The binder covered a compact patch on a cullin neddylation domain-containing protein from Digenea: the faces of two helices and the loop between them. Valine, isoleucine and proline made much of this surface hydrophobic, with polar and charged side chains alongside. The binder, a 92-residue minibinder, met it mainly through its first and third helices.

Target sequence: MPLTPENQVQSITVKESEPERQETRARADENRRYVIEATIVRVMKARKTLGHGQLVVEVIEQLKSRFVPTPVMIKQRIESLIEREFLARMEDDRRVYRYLA

Starting binder: GPREEVERLYEIYTELFYKMVQNLKDLETQIEIFRPLQALISKIRELRRRLREEGEEDEELERMIDELEESAYELLDLVEYIIEELERRRRR

Co-folded model of the target and the binder:
């Protein structure tokens, strides 16, 4: 019994529909936010205190081979970490952060 | 239309951002990015002003412009920091 074309359709679901592409992008964006936050925490845990510019540069340097986070993406993740009390701004220079945990 | 204008400005931002990332240690390149980035910010602000004068009420478009402006200012601040850091290192 020869193989029919129907037996060869196991790979026909390679193409995503438009709604599935939107969900895939949304999940990828969520994963990027997680990776950025984890990188910020790793850098800050090692440094203890660090200025904003240096933190942004170090995060970009560590991540650029995977994806390149923009400065605003990193800023937003820093602000989220401050709100959740993983980081704090220094009282005498709000552009410097310290690690809290 | 104005959405295409915003998209064109995003393309300019993206080009400048990748140039910054690919040349983090090159002082001359960072200096070259600075003025086009200032010009981009001026164009974004002019677009917002024009749309408000014309009575544009598209909330999504306004949100896109706000996000682009924030992104451009954050990049400008970072480029300025990098320039200062690279200049500081040359003085050693």
């Amino acid at each position: 019994m020869p193989l029919t074309p129907e037996n060869q359709v196991q790979s026909i679901t390679v193409k995503e529909s438009e709604p599935e592409r939107q969900e895939t992008r949304a999940r990828a964006d969520e994963n990027r936010r997680y990776v950025i936050e984890a990188t910020i925490v790793r850098v800050m845990k090692a440094r203890k205190t660090l200025g904003h510019g240096q933190l942004v540069v170090e995060v970009i340097e560590q991540l650029k081979s995977r994806f390149v986070p923009t400065p605003v993406m990193i800023k937003q993740r820093i602000e989220s970490l401050i709100e959740r009390e993983f980081l704090a701004r220094m009282e005498d220079d709000r552009r410097v952060y310290r690690y809290l945990a | 239309g104005p959405r295409e204008e915003v998209e064109r400005l995003y393309e300019i931002y993206t080009e400048l951002f990748y140039k910054m990332v690919q040349n983090l240690k090159d002082l001359e390149t960072q200096i070259e990015i600075f003025r086009p980035l200032q010009a981009l910010i001026s164009k974004i602000r002019e677009l917002r002003r024009r749309l408000r004068e014309e009575g544009e009420e598209d909330e999504e478009l306004e949100r896109m412009i706000d996000e682009l402006e924030e992104s451009a200012y954050e990049l400008l601040d970072l480029v300025e920091y990098i320039i200062e850091e690279l200049e500081r290192r040359r003085r050693r």

All structures here were computed, and the effect of each substitution was judged from the predicted interface rather than measured. Each design was built on and compared with the parent sequence, meaning the best one found up to that point.

## Design 1: Glu74Phe

Glu74Phe, in the binder's third helix, produced a large predicted loss. The glutamate had rested against the target's Pro71, Val72 and Lys75, forming a salt bridge with the lysine. With phenylalanine there, the binder could not be placed on the target with confidence. Losing the charge pair was a plausible cause.

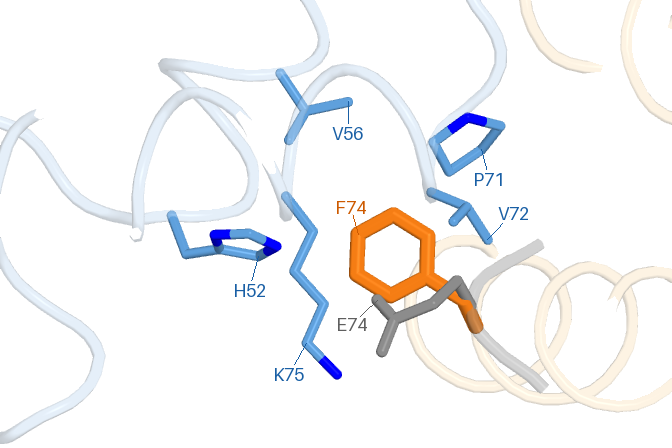
Glu74Phe, with the old side chain in gray, the new one in orange, and target residues including Pro71, Val72 and Lys75 in blue. Throughout, dashed lines are the polar contacts of just the one model drawn; only those that persist from model to model count as bonds in the text.

## Design 2: Ser71His

Ser71His, also in the third helix, outperformed the parent sequence in silico and was carried forward. Serine had only grazed the target's Val72, whereas histidine lay against both Thr70 and Val72. The larger, still polar ring probably filled space where the target's loop runs into a helix.

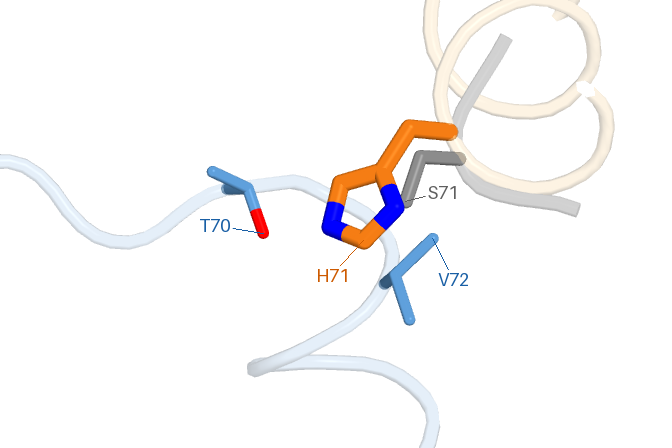
Ser71His beside the target's Thr70 and Val72.

## Design 3: Glu7Gln

Glu7Gln left the prediction essentially unchanged and was not kept. Neither side chain at this first-helix position made lasting contact with the target, so removing the charge presumably had little to affect.

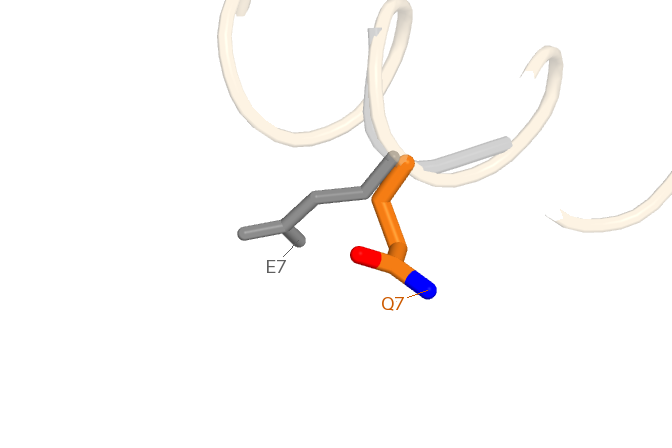
Glu7Gln, with no target residue near enough to draw.

## Design 4: Leu75Ile

With Leu75Ile in its third helix, the binder underperformed in silico by a wide margin. Leucine had just brushed the target's Pro71, and isoleucine made fuller contact, so the contacts alone did not explain the loss. Isoleucine branches close to the backbone, which may have suited the helix or its packing less well.

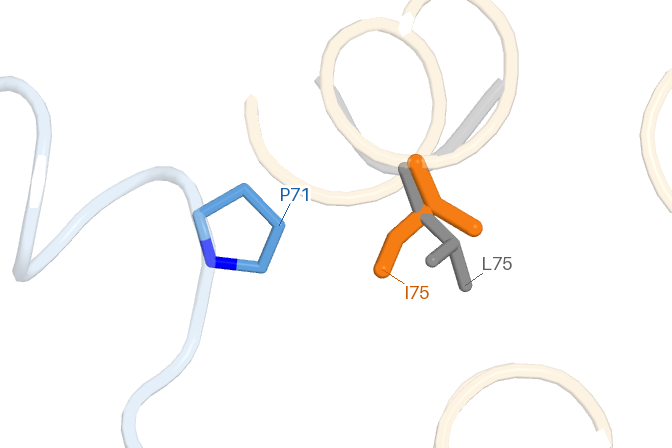
Leu75Ile next to the target's Pro71.

## Design 5: Glu15Arg/Tyr81Trp

Glu15Arg/Tyr81Trp brought a predicted gain, and both substitutions joined His71 in the parent sequence. In the third helix, Tyr81 had covered the target's Gly53 and Gln54 and hydrogen-bonded to the glutamine. Tryptophan covered the same residues without that bond. Glycine leaves a flat spot on a helix, which a broad indole ring may cover well. Binder position 15, in the first helix, had no consistent target contact in either form, but the two substitutions were not tested apart, so neither could take the credit.

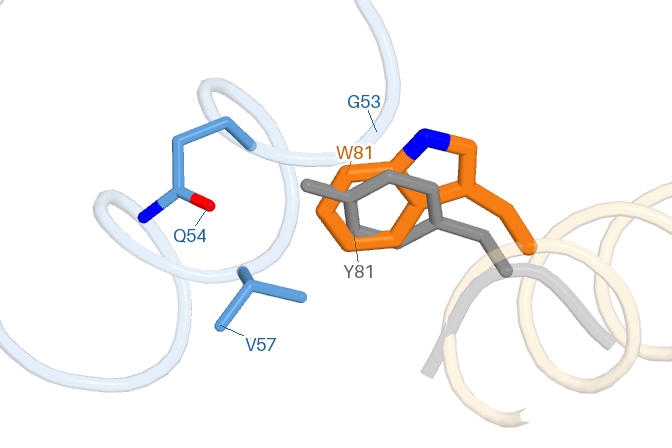
Tyr81Trp with the target's Gly53, Gln54 and Val57.

## Design 6: Glu7Gln

Tried on the new parent sequence, Glu7Gln again made no appreciable difference in silico and was left behind. The position still had no stable contact with the target. Elsewhere, the binder's Trp81 reached the target's Val57, with no evident benefit.

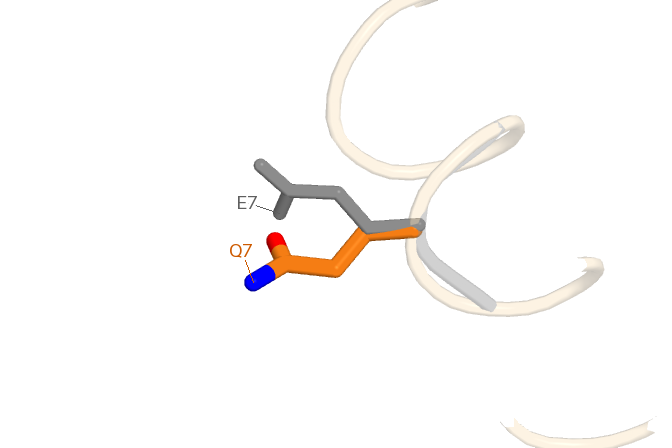
Glu7Gln, with the old binder overlaid on the new pose and no target residue close enough to show.

## Design 7: Leu24Met/Arg88Ala

Leu24Met/Arg88Ala came out about level with the parent sequence and was not adopted. In the binder loop after the first helix, leucine had touched the target's Glu61, and the longer methionine extended to Val57 and Ile60 as well. The binder's Trp81 also met Val57, while position 88 in its third helix engaged the target neither before nor after. Broader contact did not translate into a predicted gain.

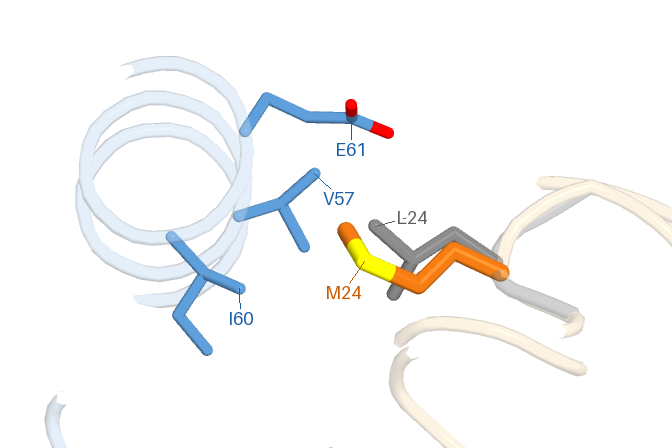
Leu24Met among the target's Val57, Ile60 and Glu61.

## Design 8: Val21Leu/Leu75Lys

A large predicted loss followed Val21Leu/Leu75Lys. In the parent sequence, Val21 of the first helix nestled among the target's Ile60, Lys64 and Val68, and Leu75 skimmed the target's Pro71. The variant yielded no reliable arrangement of the complex. Leucine may have crowded the valine's site, or lysine may have brought a charge into nonpolar surroundings; the pair could not distinguish these.

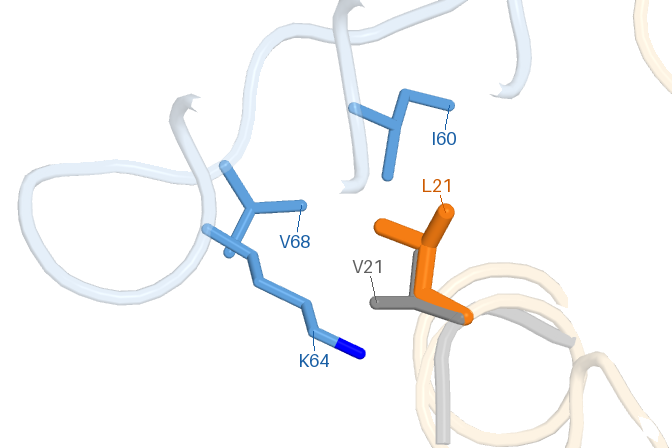
Val21Leu, laid onto the earlier design's pose, with the target's Ile60, Lys64 and Val68.

## Design 9: Glu74Trp/Arg89Tyr

Glu74Trp/Arg89Tyr, both in the third helix, underperformed severely in silico. Tryptophan still leaned on the target's Val72 and Lys75 but could not form the salt bridge, and Tyr89 lost the arginine's faint contact with the target's Gln54. A new salt bridge between binder Asp77 and target Arg95 did not rescue the design. Together with Glu74Phe, this suggested that the charge at position 74 mattered, although Arg89Tyr may have contributed.

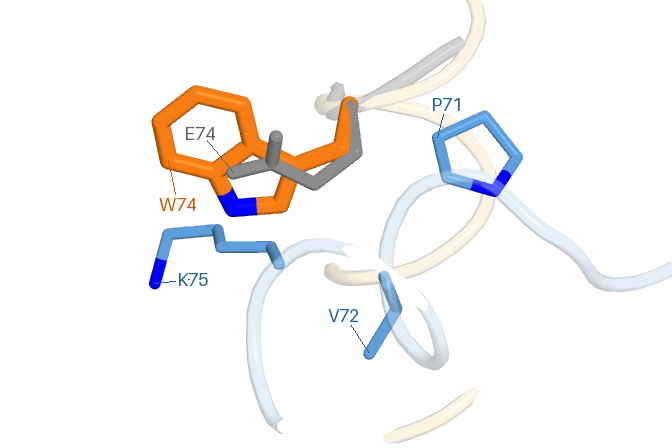
Glu74Trp facing the target's Pro71, Val72 and Lys75.

## Design 10: Val21Tyr

Val21Tyr fell far below the parent sequence in silico. Tyrosine touched the same target residues as valine, Ile60, Lys64 and Val68, so no missing partner accounted for the drop. More likely, a site that accommodated a small branched side chain fitted a long ring poorly.

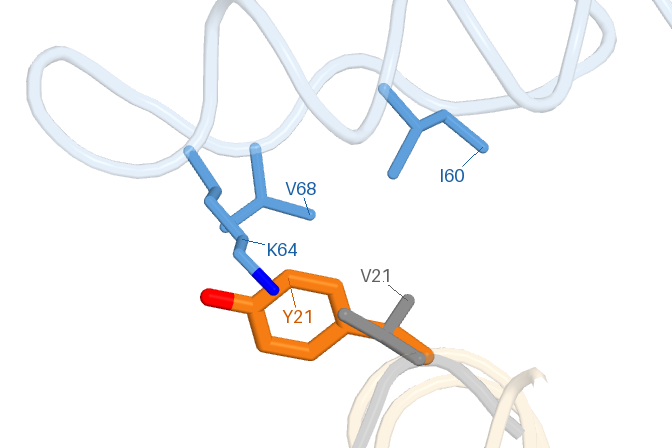
Val21Tyr with the target's Ile60, Lys64 and Val68, the old binder overlaid on the new pose.

## Design 11: Glu70Ile/Leu75Ile

The third-helix pair Glu70Ile/Leu75Ile gave a predicted loss. Ile70 kept only a trace of the glutamate's contact with the target's Val72, while Ile75 again pressed against the target's Pro71. Elsewhere, binder Glu74 lost its packing against target Lys75, and the binder's Tyr10, Leu68 and His71 picked up the target's Leu3. Leu75Ile had already done poorly alone in an earlier parent sequence, so the part played by Glu70Ile remained unclear.

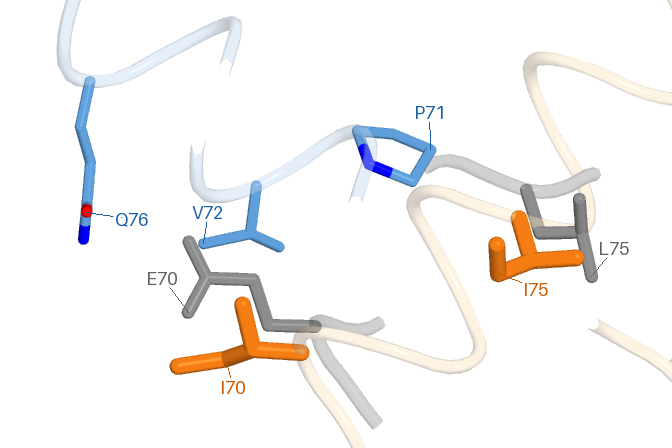
Glu70Ile/Leu75Ile near the target's Pro71, Val72 and Gln76.

## Design 12: Phe17Trp/Tyr18Arg

Phe17Trp/Tyr18Arg, in the first helix, underperformed in silico. Phe17 had spanned the target's Val68, Thr70 and Pro71, and tryptophan exchanged Pro71 for Pro69. Arg18 gave up the tyrosine's contact with the target's Val68. Either change could have weakened the hydrophobic cover over this loop.

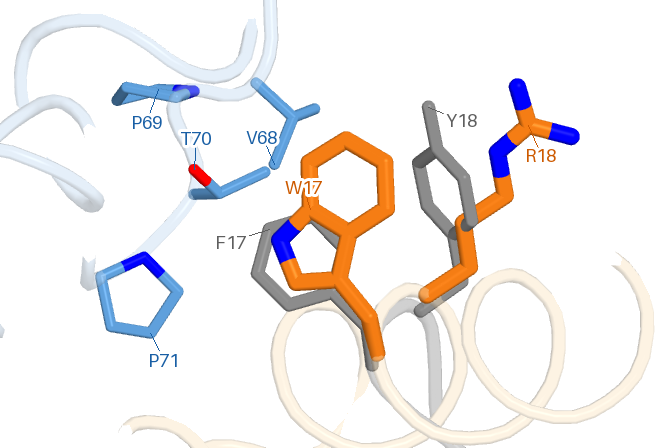
Phe17Trp/Tyr18Arg along the target's Val68, Pro69, Thr70 and Pro71.

## Design 13: Met20Phe/Leu75Val

The result for Met20Phe/Leu75Val was a predicted loss. Both substitutions turned glancing contacts into fuller ones, first-helix Phe20 with the target's Ile60 and Val75 with its Pro71. Ile60 also gained the binder's Leu24 as a neighbor but lost Val21. The new ring may have displaced that valine, or Val75, branched like isoleucine, may have fitted its helix poorly.

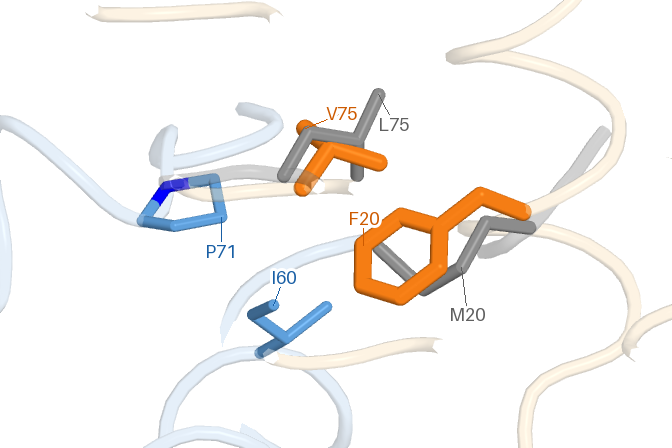
Met20Phe/Leu75Val with the target's Ile60 and Pro71.

## Design 14: Phe17Arg

Phe17Arg underperformed the parent sequence in silico. Arginine stayed against the target's Thr70 and hydrogen-bonded to the backbone of Val68, but lost the ring's packing with Val68 and Pro71. The binder's His71 also reached the target's Leu3. The new interactions apparently did not make up for the nonpolar contact given away.

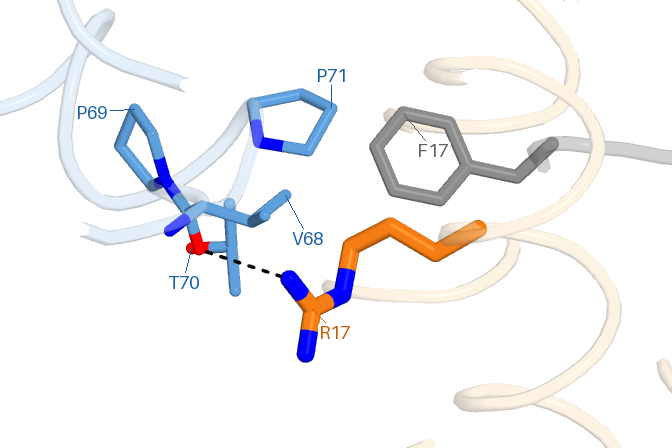
Phe17Arg beside the target's Val68, Pro69, Thr70 and Pro71.

## Design 15: Phe17Tyr

Phe17Tyr led to a large predicted loss. Tyrosine preserved the contacts with the target's Val68, Thr70 and Pro71 and added a hydrogen bond to the backbone of Pro69, so the contacts offered no clear explanation. Perhaps making room for the hydroxyl, or shielding it from water, cost more than the bond returned.

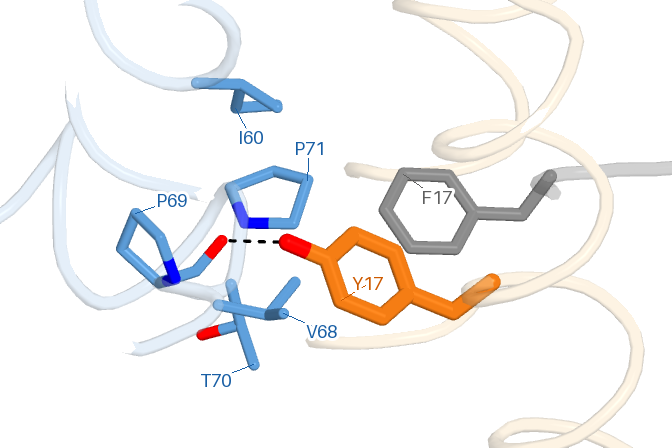
Phe17Tyr with the target's Ile60 and the stretch from Val68 to Pro71.

## Design 16: Val21Phe

The Val21Phe design underperformed heavily in silico. Like tyrosine before it, phenylalanine retained the valine's target partners, Ile60, Lys64 and Val68. Since the ring did poorly with or without a hydroxyl, bulk was the likelier problem.

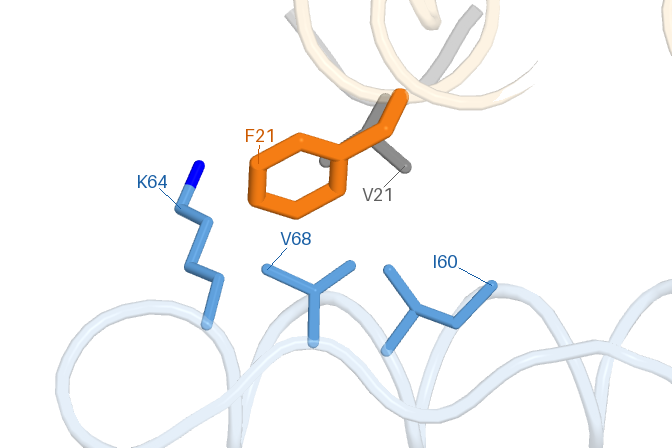
Val21Phe against the target's Ile60, Lys64 and Val68.

## Design 17: Tyr18Trp/Leu75Phe

Tyr18Trp/Leu75Phe registered a predicted loss. Trp18 no longer held the target's Val68, and Phe75 touched the target's Pro71 as lightly as leucine had. Binder Phe17 gained contact with target Pro69, and binder His71 formed a hydrogen bond to target Thr70. The loss could have come from uncovering Val68 or from replacing Leu75.

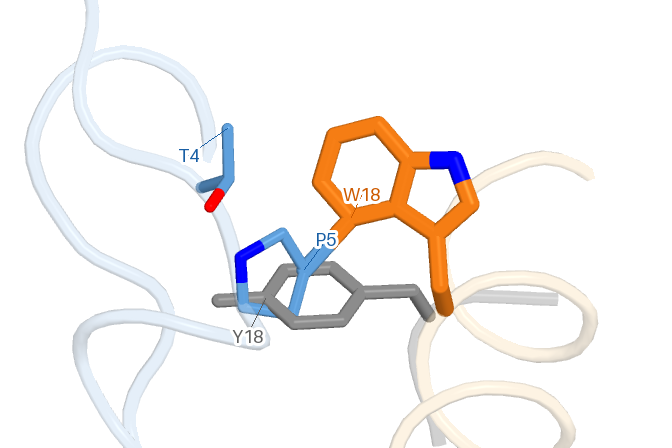
Tyr18Trp with the target's Thr4 and Pro5, the old binder overlaid on the new pose.

## What the predictions favored

The best sequence was design 5, which carried Glu15Arg/Ser71His/Tyr81Trp. It far outperformed the starting binder in silico and had a confidently predicted interface.

Final binder: GPREEVERLYEIYTRLFYKMVQNLKDLETQIEIFRPLQALISKIRELRRRLREEGEEDEELERMIDELEEHAYELLDLVEWIIEELERRRRR

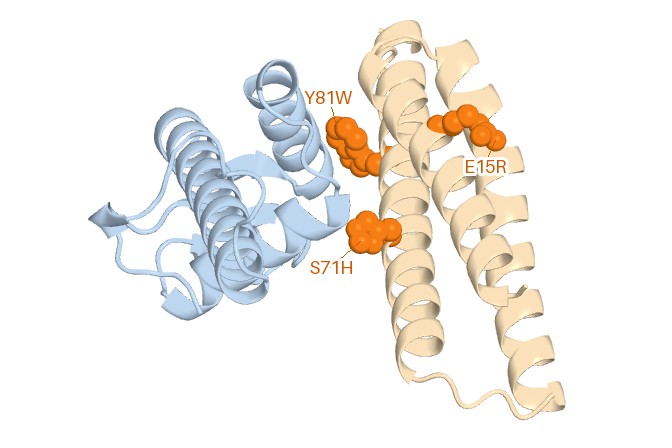
The final complex, with the target in pale blue, the binder in pale orange and the side chains changed from the start as orange spheres.

On the binder's first helix, the predictions favored closely fitted hydrophobic side chains: phenylalanine at 17 over the target's Val68, Thr70 and Pro71, and a small valine at 21 among its Ile60, Lys64 and Val68. Tyr18 also appeared worth keeping, though it was never changed alone.

On the third helix, they favored glutamate at 74 opposite the target's Lys75 and histidine at 71 against its Thr70 and Val72. Tryptophan at 81, over the target's Gly53 and Gln54, was favored in company with Arg15. The binder's Leu78 and Ile82, never varied, supplied nonpolar contact with the target's Val56 and Val57. Every design that replaced Leu75 underperformed, despite that residue's light touch on the target.

The changes to avoid were aromatic rings at binder positions 21 and 74, tyrosine or arginine at 17, and isoleucine at 75. Extra contacts and hydrogen bonds often came with no predicted gain, and this surface was best served in silico by preserving the hydrophobic fit and the salt bridge to the target's Lys75.